# A minibinder for a Luteibacter TetR family regulator

The target was a TetR family transcriptional regulator from an unclassified Luteibacter.

Target sequence: MTVNKTAMTGRSPRQARGQARIDTVLKSAAELIAEQGLAGVTMHSLARRANTSIGSLYHFFPDRESVLEAARQRHVAATHAISEELGKVPAAEWRRLSAAAVIDRLSRPFITYLRSHADYLPLTSGRLFEEDSAGFLRVMRQVLSARLPTLDESARDDYALMLHLIASGAMHAGLQLDASRVDLYLREIPLAMTAYLERVESAAGH

Starting binder: MFEELDFLEDKLGVDLDELDDESLEKFMEAYLKNKDSFTEEEKEFIKSDIRVMVDLIEGSEEVQEKKKEVLK

Co-folded model of the target and the binder:
């Protein structure tokens, strides 16, 4: 009795091996970036770290830049998922929290992500205002809508942009200046965001 | 023994960080000059990688002709 393998498996062994190789290459890129920065990533160093042949690497990635872009897109997807989860927080919750608790709720999952993905900031430093920031800005607008409903939308958009610049802009600038001080930046930038939010809310009479 | 095939192409000494007609011609020339030093399994490994890399860049007529020579 011959079983229909296509209907039962859903994935061929070749497809599974191909995906595992892509995952290994991206993991190797992350390790090289953590150890040596972006300059440590070459097609040769990737092939060596991933324990694969150079031709096998080129099968999936035509050049170094395509590997870096795939790695960046995985981070974009992951941080977008963080923003999606934050977007589920009820408006009433955002209203009842102190400014410090709001910033802690917003920043904590991103800080956790940054600490476990040393390649994230190097891969995103030149792309600060692109697709990567849309999820954060959407959540920040939700938070500001809940806490400052009497402001017009344009004012809330401006404040959301400034909070994004304080968060991501200062982190990227700090990394550029002295990457050994990441723990300082992760600790102090949320405090600056808190102070800014408190000032904004005080100025609006809340 | 076979677990060392992934490092085999390093023995040819051609920089493939940038894939273009020149780097592939050099790589294939290095293979042809040294092919008698490889086992049949090693030859098939290198030829498979050459096929992938040449197909990727859709190289010049010269690269395609060199590929045919390699794959004979």
């Amino acid at each position: 009795m011959t079983v229909n393998k296509t209907a039962m498996t859903g994935r061929s062994p070749r497809q599974a091996r191909g995906q595992a190789r892509i995952d290994t290459v991206l993991k190797s890129a992350a390790e090289l970036i953590a150890e040596q920065g972006l300059a440590g990533v070459t097609m040769h160093s990737l092939a060596r770290r991933a324990n694969t042949s150079i031709g096998s690497l080129y099968h999936f990635f035509p050049d170094r830049e395509s590997v870096l872009e795939a790695a960046r897109q995985r981070h974009v997807a992951a941080t977008h998922a963080i923003s999606e989860e934050l977007g589920k927080v009820p408006a009433a919750e955002w209203r009842r929290l102190s400014a410090a608790a709001v910033i802690d709720r917003l920043s904590r999952p991103f800080i956790t992500y940054l600490r476990s993905h040393a390649d994230y900031l190097p891969l995103t430093s030149g792309r600060l205002f692109e697709e990567d920031s849309a999820g954060f800005l959407r959540v920040m607008r939700q938070v500001l809508s809940a806490r400052l409903p009497t402001l017009d939308e344009s004012a809330r958009d401006d404040y959301a942009l400034m909070l994004h610049l304080i968060a991501s802009g200062a982190m990227h600038a700090g990394l550029q200046l002295d990457a050994s001080r990441v723990d300082l930046y992760l600790r102090e930038i949320p405090l600056a965001m808190t102070a800014y939010l408190e000032r904004v809310e005080s100025a609006a009479g809340h | 023994m076979f677990e060392e095939l992934d490092f085999l192409e390093d023995k040819l000494g051609v920089d493939l960080d940038e894939l273009d007609d020149e780097s592939l011609e050099k790589f294939m020339e290095a293979y042809l000059k040294n092919k008698d030093s490889f086992t049949e399994e090693e030859k098939e490994f290198i030829k498979s990688d050459i096929r992938v890399m040449v197909d990727l860049i859709e190289g010049s007529e010269e690269v395609q002709e060199k590929k045919k020579e390699v794959l004979k």

All structures and outcomes here were predicted by computation, and none was tested experimentally.

## The binder's loop and helix 3

The first mutant changed Leu19 to Tyr, and predicted affinity was far lower. In the binder's loop, Leu19 had rested against target Tyr58. The mutant could not be placed reliably on the target, perhaps because a long, rigid ring did not fit the leucine's space. The starting binder remained the working design.

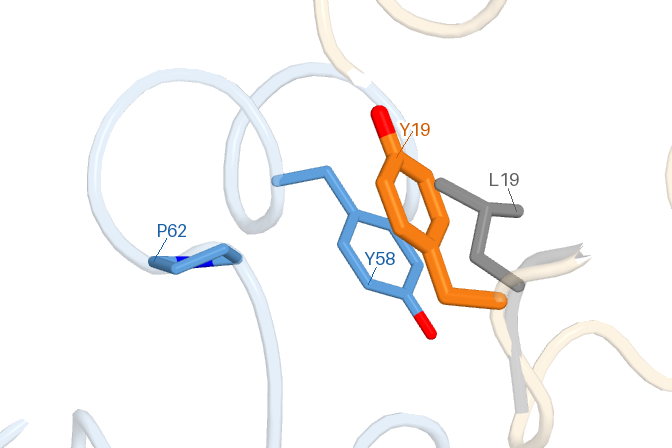
Leu19 to Tyr, overlaid on the earlier pose near target Tyr58 and Pro62, with the old side chain gray, the new one orange and target residues blue. Dashes in these pictures mark polar contacts in a single prediction; a bond that most other predictions lack is treated as absent in the text.

Asp6 to Gln, Asp49 to Ser and Met53 to Tyr were together expected to hurt greatly. In helix 1, Asp6 had touched target Asn51 and Thr52. In helix 3, Asp49 had hydrogen-bonded to target Ser53, and Met53 had lain against target Gly55 and Tyr58. No dependable binding mode emerged, and the three effects could not be separated.

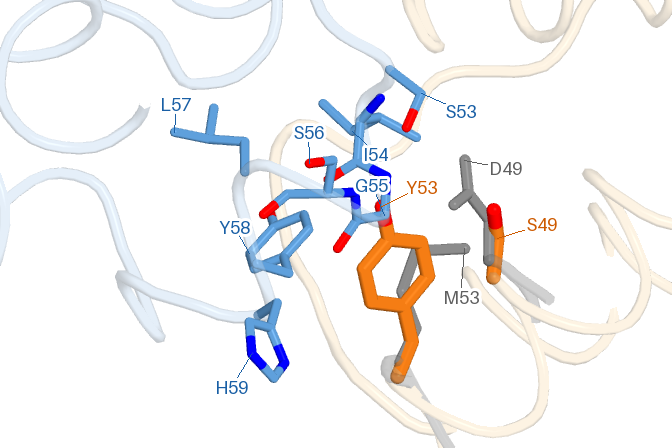
Met53 to Tyr and Asp49 to Ser, overlaid on the earlier pose beside target Ser53 through His59.

With Asp49 to Leu alone, predicted affinity was far lower and the binder's placement became uncertain. Leucine is close to aspartate in size, but its side chain cannot hydrogen-bond to target Ser53. This suggested that the site needed a polar partner.

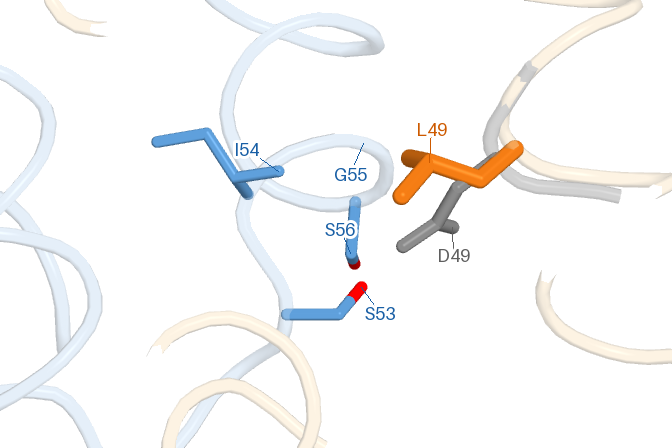
Asp49 to Leu, overlaid on the earlier pose near target Ser53, Ile54, Gly55 and Ser56.

## Helix 1 and neighboring contacts

Phe2 to Tyr with Asp6 to His gave higher predicted affinity. Phe2 had made no consistent contact, whereas Tyr2 grazed target Asn51. His6 gave up target Thr52 but lay against target Arg48 and hydrogen-bonded to target Asn51. Histidine can offer both a flat surface and a hydrogen bond, although Tyr2 may also have contributed. This mutant became the working design.

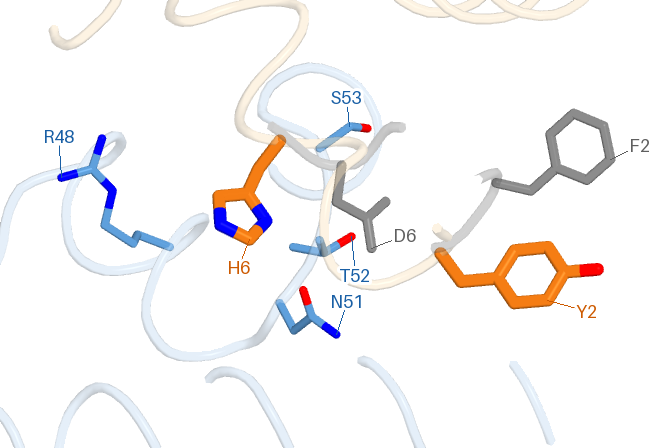
Asp6 to His and Phe2 to Tyr near target Arg48, Asn51, Thr52 and Ser53.

The combination of Phe7 to Met, Leu16 to Gln and Leu56 to Phe was expected to hurt severely. Phe7 had only brushed target Arg48, but Leu16 had nestled against target Ile54, and Leu56 against target Tyr58 and Pro62. The complex could no longer be modelled with confidence. A polar amide beside the isoleucine or extra bulk at binder position 56 could each have been responsible.

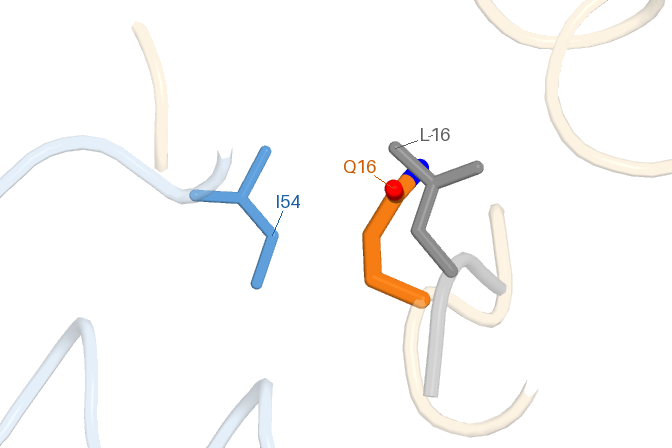
Leu16 to Gln beside target Ile54.

Lengthening Asp10 to Glu lowered predicted affinity. Both acids formed a salt bridge with target Arg48, so the contacts did not explain the loss. Asp10 stayed.

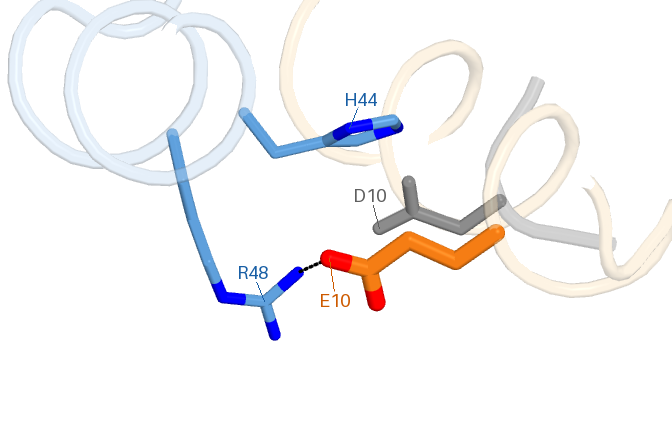
Asp10 to Glu near target His44 and Arg48.

Predicted affinity was higher for Glu3 to Val, Glu9 to Tyr and Phe45 to Ile together. Val3, like Glu3, only skimmed target Asn51, and Ile45 in helix 3 made less contact with target Ser53 than Phe45 had. Tyr9 traded the glutamate's hydrogen bond to the backbone of target Ile54 for packing against target His44.

Elsewhere, binder Leu16 gained a backbone hydrogen bond to that histidine, binder Asp17 settled against it, and binder Val52 reached target Tyr58, while binder His6 lost its hydrogen bond to target Asn51. Closer enclosure of the histidine plausibly helped, but no mutation was tested alone. All three entered the working design.

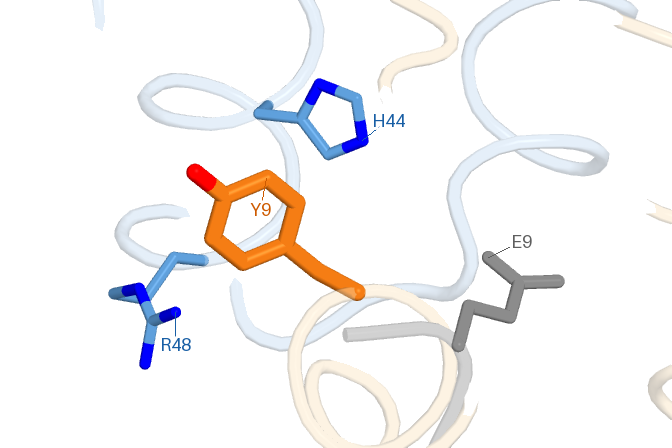
Glu9 to Tyr near target His44 and Arg48, with the old binder overlaid on the new pose.

## The surface from target His44 to Tyr58

Leu8 to Val, Asp15 to Tyr and Glu18 to Asp were jointly expected to hurt. Binder position 8 had no lasting target contact with either residue, and position 18 stayed at the fringe of target Tyr58. In the loop, Tyr15 pressed against target His44, which Asp15 had hardly reached. However, the recently gained contacts of binder Leu16, Asp17 and Val52 disappeared, so the added packing may have cost more than it supplied.

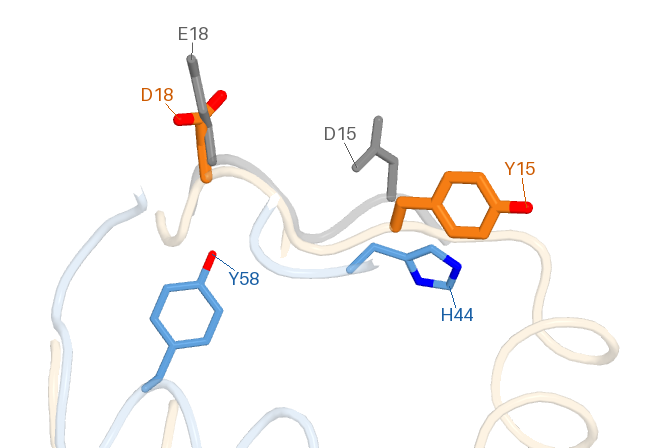
Asp15 to Tyr and Glu18 to Asp near target His44 and Tyr58.

Pairing Tyr2 to Leu with Met53 to Tyr left predicted affinity far lower. Leu2 lost the contact that Tyr2 had by then made with target Asn51. Met53 had spanned target Ile54 and Tyr58, whereas Tyr53 left the latter and hydrogen-bonded to target His44. The binder shifted, losing the Asp10 salt bridge and the packing of Leu16 on target Ile54. New hydrogen bonds, including those from binder His6 to target Asn51, apparently did not compensate.

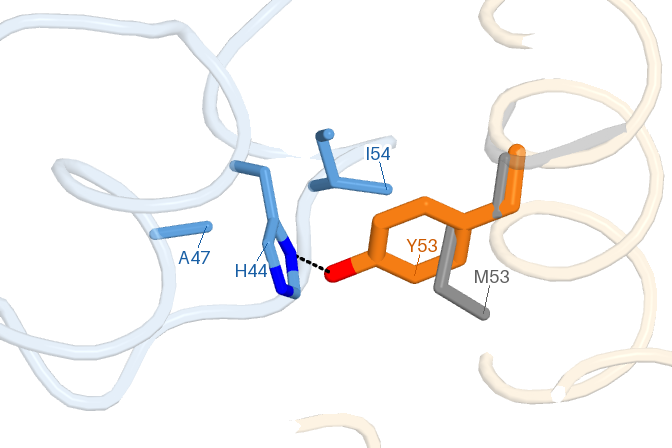
Met53 to Tyr near target His44, Ala47 and Ile54, with the old binder overlaid on the new pose.

On its own, Met53 to Ile was expected to hurt a great deal. Ile53 still touched target Tyr58 but no longer reached target Ile54. Despite some new contacts nearby, the binder's loop lost backbone hydrogen bonds from Leu16 to target His44 and from Asp17 to target Tyr58. Methionine's long, flexible chain probably fitted this site in a way that a branched residue could not.

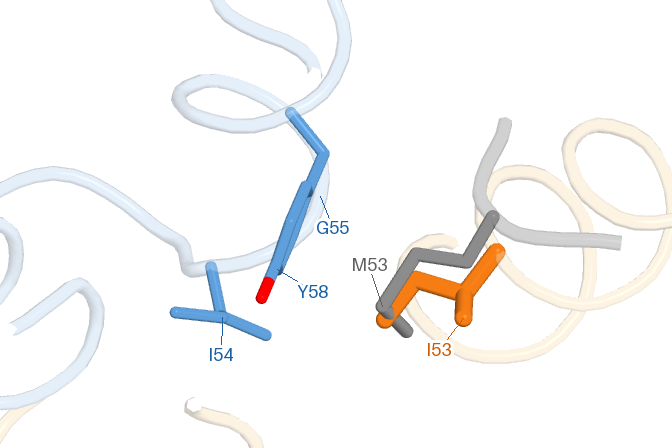
Met53 to Ile beside target Ile54, Gly55 and Tyr58.

Predicted affinity fell steeply with Tyr9 to Phe and Leu56 to Met. Tyr9 had leaned on target His44, and Leu56 on target Tyr58 and Pro62. Both mutations were conservative, yet no trustworthy complex was obtained. Either the tyrosine's hydroxyl or the leucine's shape may have mattered.

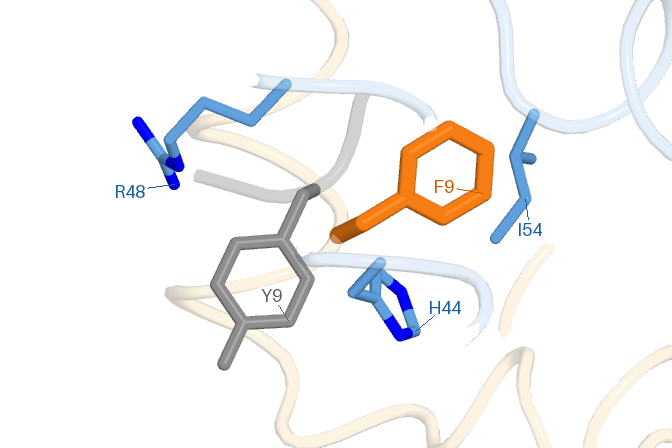
Tyr9 to Phe, overlaid on the earlier pose near target His44, Arg48 and Ile54.

Asp17 to Arg with Val52 to Ala was expected to do major harm. Asp17 had hydrogen-bonded to the backbone of target Met43 and His44, at the start of a helix, where exposed amide groups suit a carboxylate. Arginine reversed that charge, while alanine shortened a side chain that had touched target Tyr58 and His59. The binder found no convincing position, and either change could have contributed.

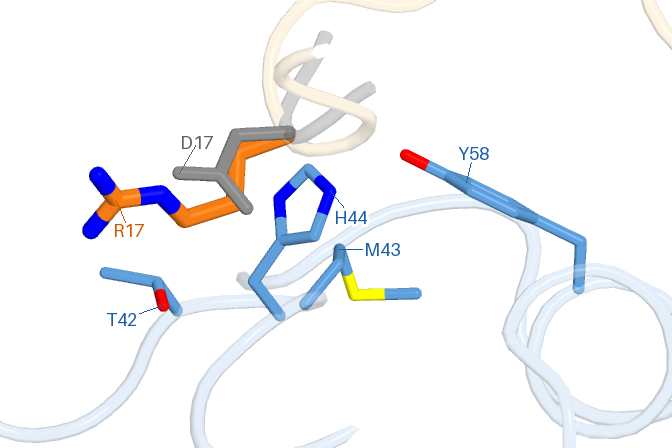
Asp17 to Arg, overlaid on the earlier pose near target Thr42, Met43, His44 and Tyr58.

## Helix 3 along target Ser53 to Pro62

Val52 to Leu gave much lower predicted affinity. The larger residue met target Gly55 instead of target Tyr58 and His59. Binder Met53 also lost target Tyr58, and binder Leu56 lost target Pro62. One extra carbon seemed enough to upset the packing along this helix.

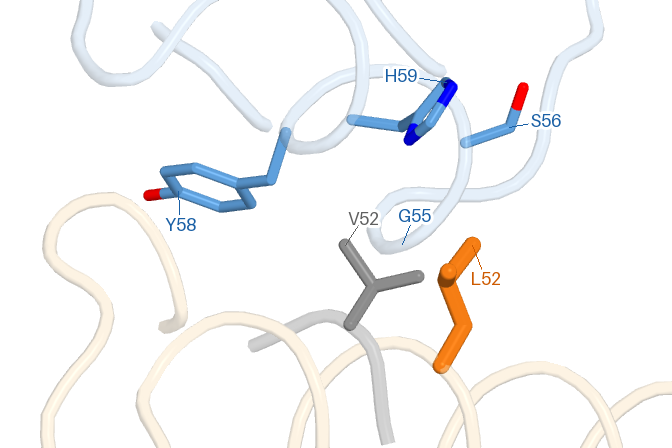
Val52 to Leu near target Gly55, Ser56, Tyr58 and His59.

Asp49 to Leu, tried on the current working design, was expected to hurt badly. Here Asp49 had hydrogen-bonded to both target Ser53 and the backbone of target Gly55. Leucine's side chain could replace neither bond, and the binding mode was again unresolved.

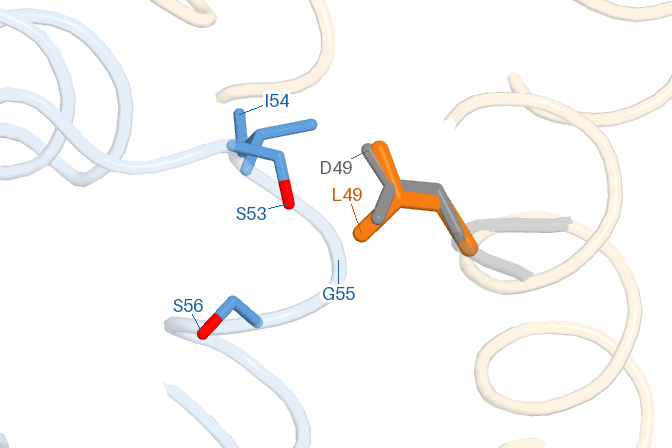
Asp49 to Leu, overlaid on the earlier pose beside target Ser53 through Ser56.

For Asp49 to Arg with Leu56 to Asp, predicted affinity was far lower. A long cation replaced the small acid at target Ser53 and Gly55, and a charge replaced the nonpolar contact with target Tyr58 and Pro62. Both looked chemically mismatched, but with no reliable complex their effects could not be told apart.

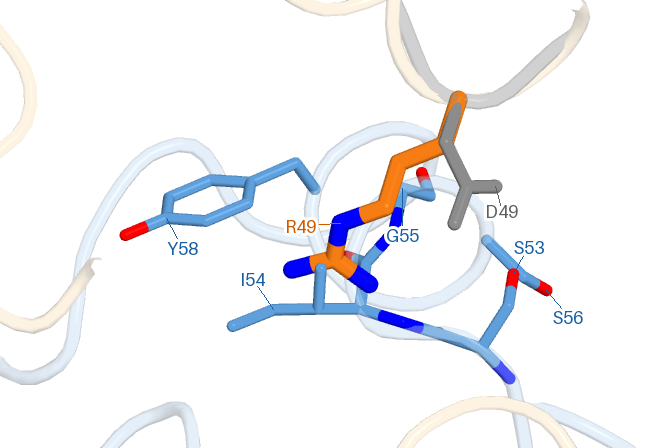
Asp49 to Arg, overlaid on the earlier pose near target Ser53 through Ser56 and Tyr58.

## Helix 1 at target His44 and Arg48

His6 to Glu raised predicted affinity. His6 had rested only on target Arg48, whereas Glu6 lay along target His44, Ala47 and Arg48 and hydrogen-bonded to the histidine. Binder Tyr2 also gained contact with target Thr52 and Ser53, although binder Asp10 lost its salt bridge and binder Asp17 its packing on target His44. Glutamate's reach and hydrogen-bonding tip probably suited this site better than the ring or the original, shorter aspartate. The mutation was kept.

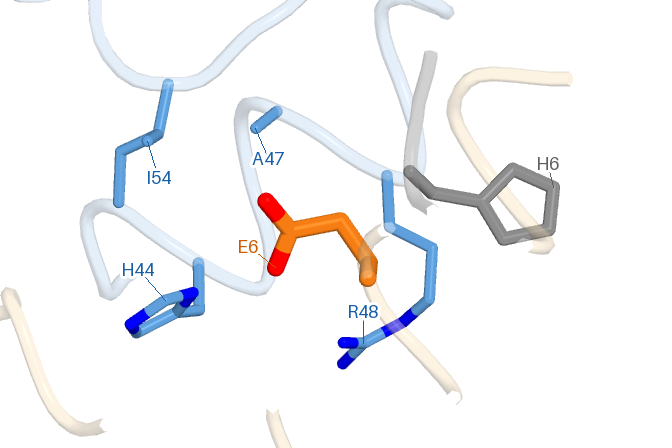
His6 to Glu near target His44, Ala47, Arg48 and Ile54.

## The complex as a whole

That mutant was the best design overall, with a confidently modelled interface and far higher predicted affinity than the start. Its net changes were Phe2 to Tyr, Glu3 to Val, Asp6 to Glu, Glu9 to Tyr and Phe45 to Ile.

Final binder: MYVELEFLYDKLGVDLDELDDESLEKFMEAYLKNKDSFTEEEKEIIKSDIRVMVDLIEGSEEVQEKKKEVLK

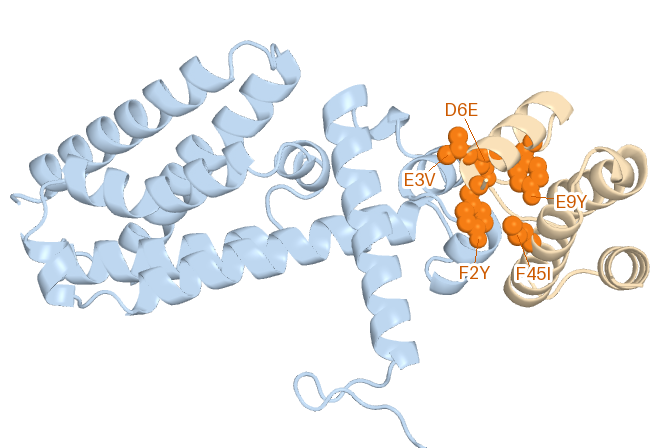
The final complex, with the target pale blue, the binder pale orange and side chains that differ from the start as orange spheres.

The predictions favored a binder that surrounded target His44 and Tyr58. Binder Glu6 and Tyr9 met the histidine with a long acid and an aromatic ring, while Tyr2 covered target Asn51 to Ser53. In the loop, Leu16 and Asp17 hydrogen-bonded to both target His44 and Tyr58, with Leu16 adding nonpolar packing against target Ile54. Binder position 49 favored a small acid able to bond to target Ser53 and the Gly55 backbone.

Around target Tyr58, the predictions favored closely fitting nonpolar side chains: binder Leu19, Val52, Met53 and Leu56. They argued against tyrosine at binder position 19, leucine at 49 or 52, isoleucine at 53 and glutamate at 10. Replacing Leu16, Asp17 or Leu56 also looked risky, although those mutations were only tested in combinations. Hydrophobicity alone was not enough on this surface, where the preferred side chains also had the length and shape to preserve their neighbors' contacts.